A helical minibinder against elongation factor P

A protein surface that mixes exposed hydrophobic groups with charged ones sets a binder two tasks: to cover the former and to find partners for the latter, which are costly to remove from water. The site considered here, on elongation factor P from an Acidobacteriota bacterium, is of this kind. Its loops and strands present leucine, proline and aromatic side chains alongside a glutamate and an arginine.

Target sequence: MNSIQATRLRKGNLVKMNNELYRVLDVTHLTPGKGKAFVQSRMRHVKAGTQLDHKFRSVDVVERAVLDDREMQFTYRDGETFHFMDLETYDQLEMTADTLGDSVHYLLPEATIKVSMFEGEAVGLDLPSSVDLSVTETAPAIKGATANAQLKPATLETGLVVHVPPFISDGDIVRVSTETGEYQSRA

Starting binder sequence: SQEQIRLFMNMILSNELAKQGVRKFYMKYVDKDAEYDPEDFTPDDGREILKKLTPEQLEKFIEFLEKEYPNIDEDVIPYVEMLIAMLQ

Modelled complex:
């Protein structure tokens, strides 16, 4: 059984409701002054792509989908299609940019990735919490500026744009959160 | 901007020692009645604390980190210094 209280729902969770699979897009915890607390969730139906706004009572128990992880290698991108191969069986599969969503920003060729499977179909990736990516373009590094703490945009090798401290240069390796898409530190 | 302030706070809180330092500093010097379990202290908890600190308290926090964690990642102190600059 993979049931959780609604208060533990997070963006990216897959929930099973009325025998249908939904991806949680957004979660807001609301505590009215004198009313009962609730969890407002915006979700997308995995197969149909339609959006659902649903309100859970905080005491509601929500069934999460049971997923199997399959370790595969990301091989290459062809347009909006991303190709993966199991290194043991040589089984191949494809996922679209739509299925992968933000995960596309964290894929490097030849990386070993956990592919999340539901009933024989790939439904997403189980990414590590952070990845290290190189900076391909940012403004020149600024040294010695003690009072000017302004973040600048940096384009990373996957096309992801993050805001970084002024001391970051082209070619630096930076650690980014796969959950927020934000710069954490130098790697 | 408020977005940049949030990002600097997140940079500080992504370091585990700095995050626990926020908890320890707050409980010791700011609100001695606060009760935060170190094993259950989240980045969101840390962010709410950082929002309450004045620039003067953040300067004292730097001194605290240097004393408590002398081998902390060299980038952490600059992140706090940049946060202070943004609040002034």

The 88-residue binder met the site with helices 1 and 5. Its Leu7, Phe8, Met11, Tyr79 and Met82 lay against a patch formed by the target's Ala149, Leu151, Pro165, Phe167 and Tyr183, while its Arg6 and Asp75 formed salt bridges with the target's Glu182 and Arg186, respectively. All structures and shifts in binding described here were computed from a model's assessment of each variant's interface, not measured. Each step was made on, and compared with, the best design so far, called the reference.

The first change, D45E, lengthened an acidic side chain in binder helix 3, where Asp45 had no lasting contact with the target. Predicted affinity increased, and the variant became the reference. Glu45 made no lasting contact either, so the contacts did not explain the gain.

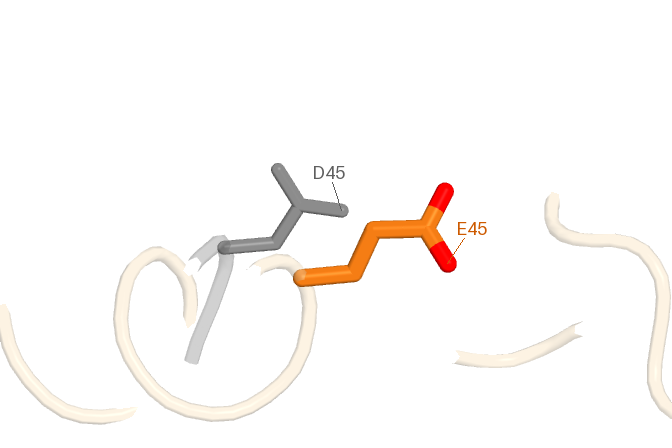
The D45E change, with the old side chain gray and the new one orange; target residues, blue in close-ups, are too distant to appear here. Here and below, any dashes link polar atoms that lie close in one sampled model; only those that persist from model to model count as bonds in the text.

Next, G21A in helix 2 was combined with P78A in helix 5. The binder's Gly21 had not engaged the target, and its Pro78 had only grazed the target's Phe167. This variant was expected to be a stronger binder, and both changes were kept. Ala21 stayed out of the interface, while Ala78 brushed the target's Thr146. Alanine suits a helix better than glycine or proline does, so steadier helices may have been responsible, although neither change was isolated.

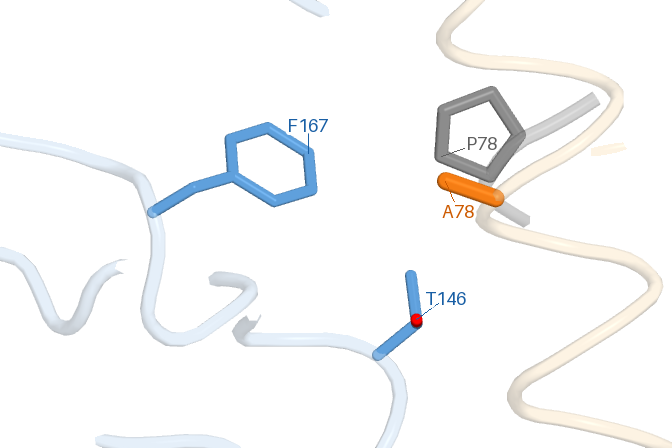
The P78A change beside the target's Thr146 and Phe167.

Y79A reduced the binder's Tyr79, which had rested against the target's Tyr183 and hydrogen-bonded to it, to alanine. Predicted affinity decreased sharply, and the tyrosine stayed. Ala79 had no persistent target contact, and the binder's Met11 also lost its packing against the target's Leu151. A methyl group was probably unable to supply either the surface or the polarity of the phenol.

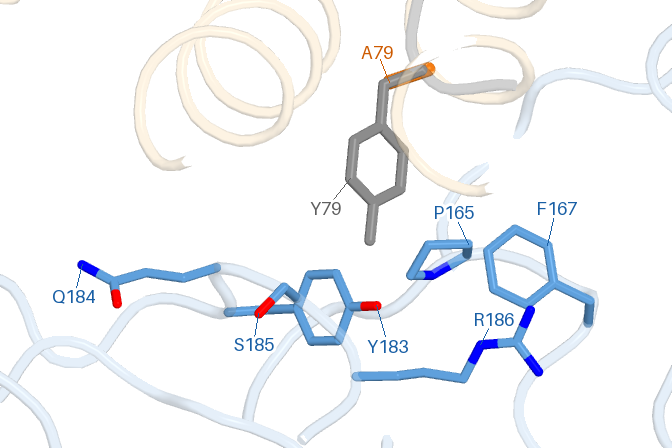
The Y79A change near the target's Pro165, Phe167 and Tyr183.

The following step paired D75N with A78G. In the binder, Asp75 had held the salt bridge to the target's Arg186, and Ala78 had lightly touched the target's Thr146. The pair was predicted to bind far worse and was dropped. The variant could not be placed reliably on the target, leaving no contacts to inspect. Loss of the charge and a helix loosened by glycine were both plausible causes.

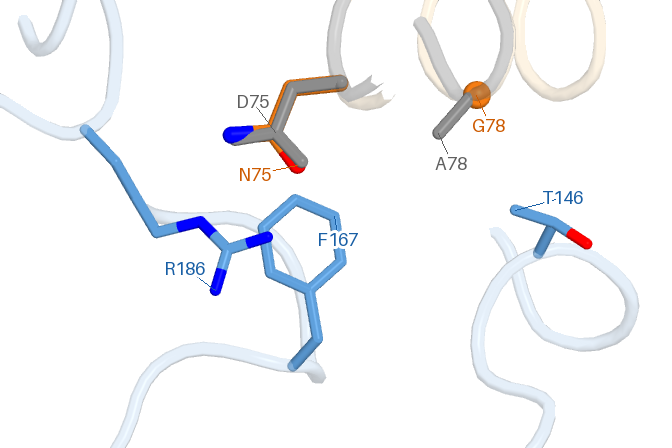
D75N and A78G laid onto the reference pose, with the target's Thr146, Phe167 and Arg186.

Y79N put a short amide in place of the ring that had packed against and hydrogen-bonded to the target's Tyr183. Predicted affinity was essentially unchanged, and the reference stood. Asn79 only skimmed the target's Pro165 and Phe167, while the binder's Phe8 and Met82 drew away from the target's Ala149 and Thr146, respectively. The ring therefore seemed dispensable. Asparagine's polarity or greater length may have offered something alanine could not, but the contacts did not show what.

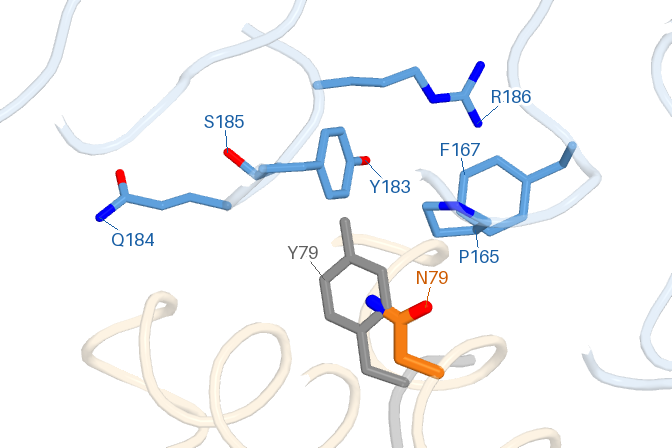
The Y79N change with the target's Pro165, Phe167 and Tyr183.

M82W introduced an indole where the binder's Met82 had fitted among the target's Thr146, Ala149, Pro165 and Phe167. The variant underperformed badly in silico and was set aside. Trp82 still reached Ala149, Pro165 and Phe167 and exchanged Thr146 for Pro166, but the binder's Tyr79 no longer packed against the target's Tyr183. The large, rigid ring may have found room at the expense of the neighboring fit.

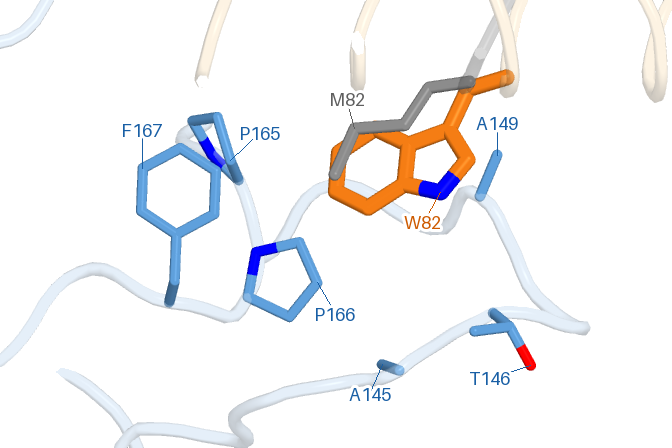
The M82W change among the target's Thr146, Ala149, Pro165, Pro166 and Phe167.

D75E added a methylene to the binder aspartate that paired with the target's Arg186. The change was expected to hurt binding greatly and was not kept. Yet Glu75 preserved the salt bridge, lay against Arg186 and hydrogen-bonded to its backbone. Elsewhere, the binder's Tyr79 lost its packing with the target's Tyr183, and the binder's Tyr36 and Glu45 newly met the target's Gly33 and Thr31. The longer side chain may have maintained the ion pair only by shifting the complex into a poorer arrangement.

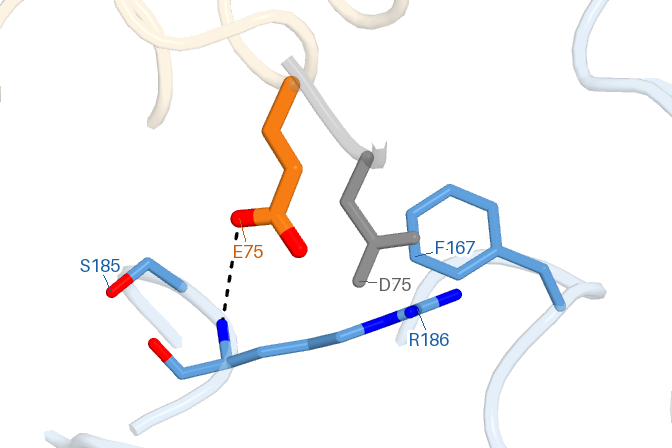
The D75E change beside the target's Phe167, Ser185 and Arg186.

In helix 1, S14I replaced a binder serine that had sat against the target's Gln184. The result was expected to be a much weaker binder, so Ser14 remained. No dependable binding geometry emerged. A branched hydrocarbon was perhaps too bulky, or too nonpolar, for a position so close to the glutamine.

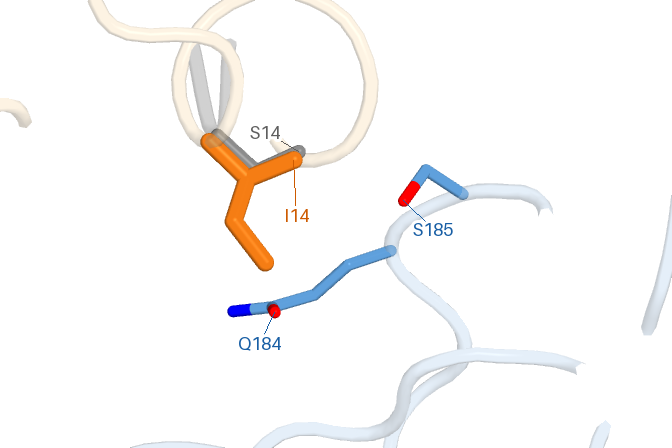
S14I superimposed on the reference pose, next to the target's Gln184 and Ser185.

D75N was then made alone, turning the carboxylate that faced the target's Arg186 into a neutral amide of similar size. Predicted affinity decreased steeply, and the change was discarded. The binder again had no well-defined position, showing that the earlier glycine was not needed for such a loss. Together with D75E, this suggested that position 75 depended on both the charge and the short reach of aspartate.

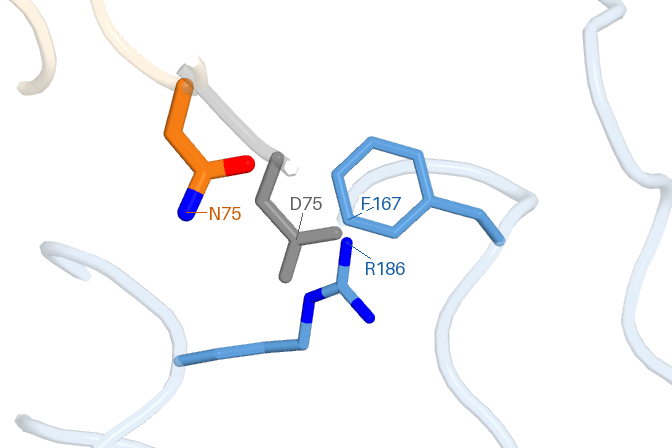
The D75N change with the target's Phe167 and Arg186.

A78P and E81K were introduced together in helix 5, where the binder's Ala78 and Glu81 had each made glancing contact with the target's Thr146. The combination was predicted to bind much worse, and neither change was retained. Its placement on the target was uncertain. Proline could have disturbed the helix, and the charge reversal could have upset local electrostatics. Since the starting design had accommodated Pro78, proline alone was not an obvious explanation.

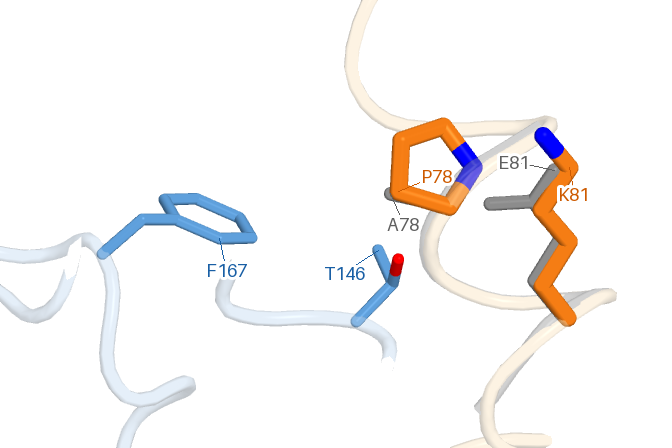
E81K and A78P overlaid on the reference pose, near the target's Thr146 and Phe167.

Another step joined E81D to M82L. The binder's Glu81 had just reached the target's Thr146, and its Met82 had contacted that residue along with Ala149, Pro165 and Phe167. The variant performed about as well as the reference in silico and did not replace it. Asp81 left the interface, and Leu82 lay against the target's Ala149, Pro166 and Phe167. The binder's Ala78 and Tyr79 gained packing with the target's Phe167 and Pro165, respectively, while its Phe8 lost Ala149. These small gains and losses may have cancelled.

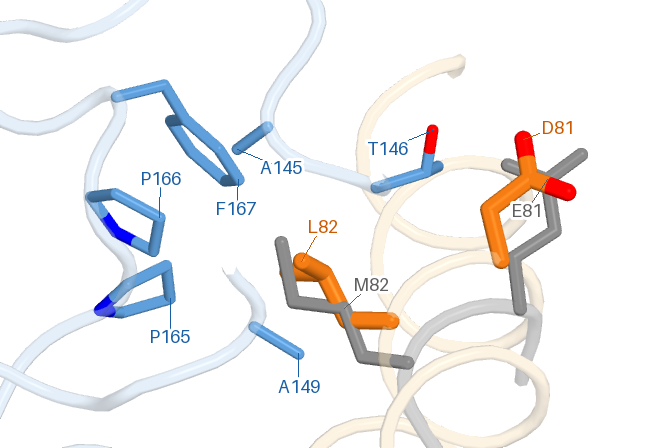
M82L and E81D with the target's Thr146, Ala149, Pro165, Pro166 and Phe167.

E3R reversed the charge of the binder's Glu3, which had been close to the similarly charged Glu182 of the target. Computed affinity decreased by a wide margin, and Glu3 was retained. Although an arginine might have turned repulsion into attraction, no trustworthy complex was obtained, and the cause remained unclear. One possibility was interference with the binder's Arg6, which already paired with Glu182.

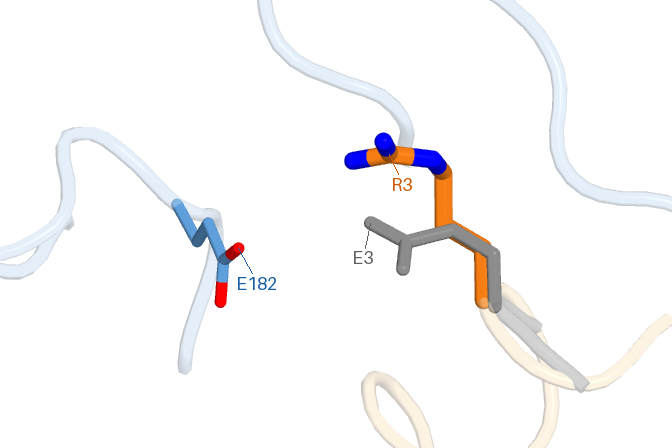
E3R laid onto the reference pose, beside the target's Glu182.

Q4W placed a large aromatic group where the binder's Gln4 had leaned on the target's Leu151. This was expected to hurt binding severely, and the reference was left as it was. The binder had no clear orientation on the target. The indole may have crowded the loop, and it lacked the amide side chain of Gln4, a residue that had hydrogen-bonded to the Leu151 backbone in the starting design.

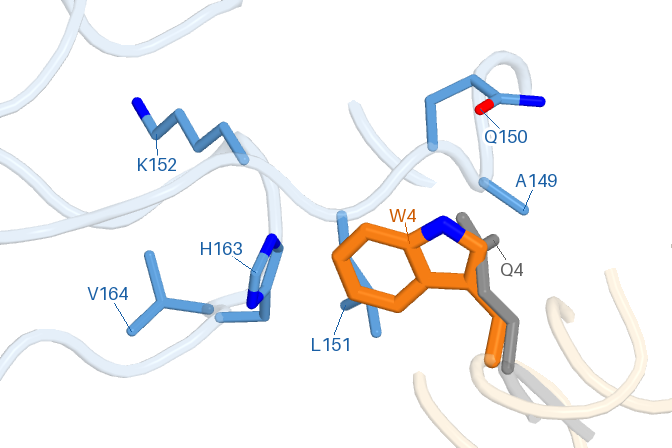
Q4W superimposed on the reference pose, near the target's Gln150, Leu151, Lys152 and His163.

F8V exchanged the binder's Phe8, which had covered the target's Ala149 and Leu151, for a smaller branched residue. The variant was predicted to bind better and became the new reference. Val8 kept only the Leu151 contact. In helix 5, Tyr79 gained packing against the target's Pro165, while Met82 gave up the target's Ala149 and Phe167. Less bulk at position 8 may have allowed the two helices to settle more comfortably on the patch.

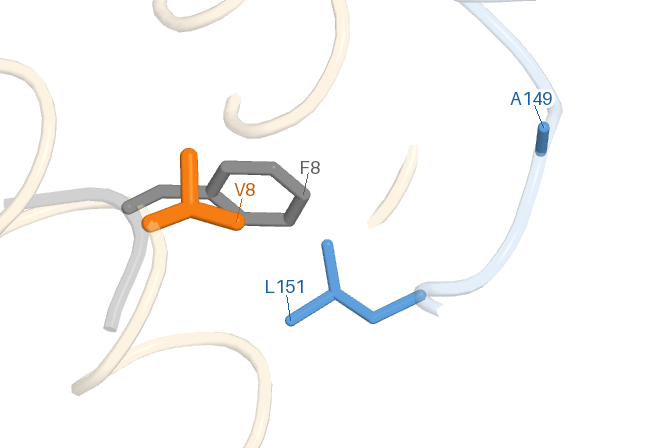
The F8V change next to the target's Ala149 and Leu151.

Y79L was next tried with M86L. The binder's Tyr79 now lay against the target's Pro165, Phe167 and Tyr183, with a hydrogen bond to the last, and its Met86 grazed the target's Ala149 and Leu151. Predicted affinity hardly moved, and the pair was not adopted. Leu79 held Pro165 and Phe167 but not Tyr183, and Leu86 brushed Ala149. The binder's Ala78 gained Phe167, its Met82 moved from Pro165 to Ala149 and Gln150, and its Ser14 stopped packing against Gln184. Redistributed packing may have made up for the missing hydrogen bond.

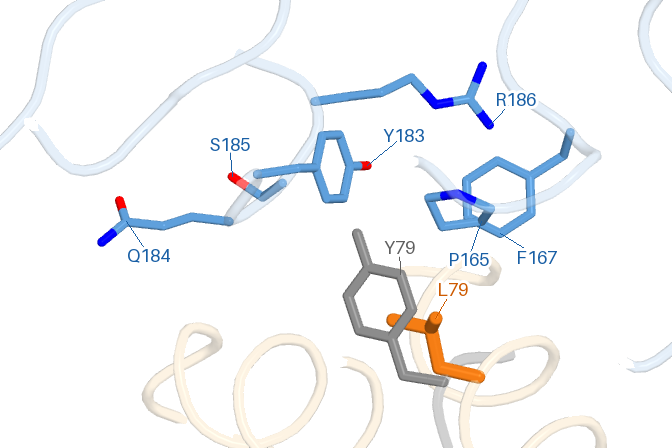
The Y79L change near the target's Pro165, Phe167 and Tyr183.

Y79L was also combined with V8W, altering both the binder tyrosine that met the target's Pro165, Phe167 and Tyr183 and the valine that met its Leu151. This variant underperformed in silico and was dropped. Trp8 spread across the target's Ala149, Leu151, Pro165 and Pro166, and Leu79 again contacted Pro165 and Phe167. The binder's Ala78 gained Phe167, while its Met82 traded Pro165 for Ala149. Because Leu79 had been tolerated alongside M86L, bulk at position 8 was the likelier cause, though V8W was never tested alone.

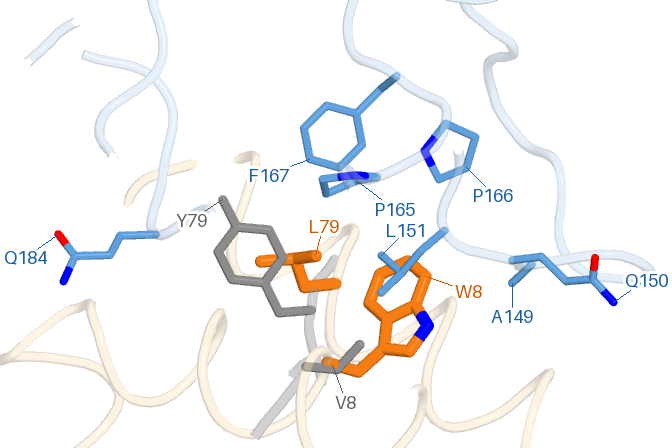
Y79L and V8W among the target's Ala149, Leu151, Pro165, Pro166 and Phe167.

P38E altered a binder loop in which Pro38 had no regular contact with the target. It was expected neither to help nor to hurt appreciably, and the proline stayed. Glu38 likewise found no partner, consistent with a position that contributed little to recognition.

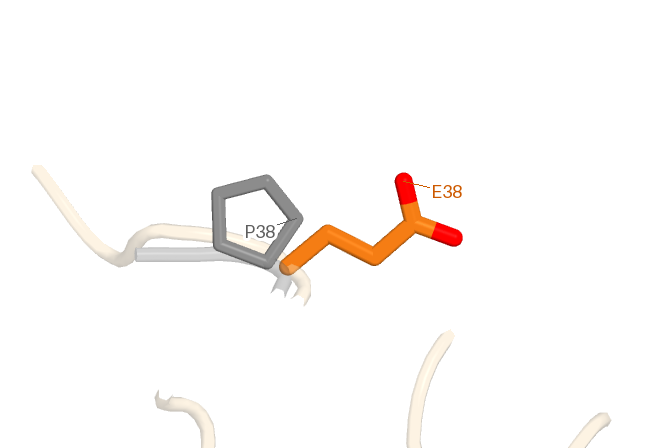
The P38E change, with no target residue near enough to be drawn.

The best design overall carried F8V, G21A, D45E and P78A. It was predicted to bind far better than the starting design, and its interface was modelled with confidence.

Final binder sequence: SQEQIRLVMNMILSNELAKQAVRKFYMKYVDKDAEYDPEDFTPDEGREILKKLTPEQLEKFIEFLEKEYPNIDEDVIAYVEMLIAMLQ

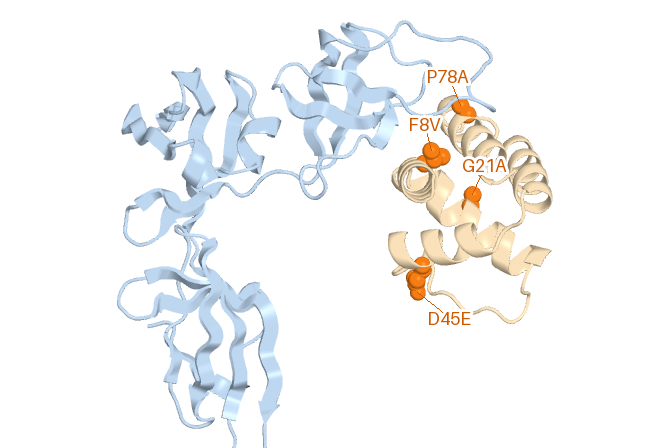
The whole final complex, with the target pale blue, the binder pale orange and the side chains that differ from the start as orange spheres.

The predictions favored a binder that covered the target's hydrophobic patch with side chains of moderate size. The binder's Leu7, Val8, Met11 and Met82 gathered around the target's Leu151, with the methionines extending to Pro165. Valine was preferred to phenylalanine at binder position 8, and leucine was tolerated at 82 in a paired change. The binder's Tyr79 spanned the target's Pro165, Phe167 and Tyr183; asparagine could stand in for it, as could leucine alongside M86L, but alanine could not. Alanines at binder positions 21 and 78 were favored as a pair, as was glutamate at 45, despite little or no target contact.

Around the patch, the favored design paired its Asp75 with the target's Arg186 and its Arg6 with Glu182, while its Gln4 and Ser14 hydrogen-bonded to the target backbone at Leu151 and Gln184. The predictions argued against neutralizing or lengthening Asp75, placing arginine at binder position 3 or isoleucine at 14, and putting tryptophan at 4, 82 or probably 8. At this site they rewarded a side chain of suitable length and chemistry over one that simply touched more of the target.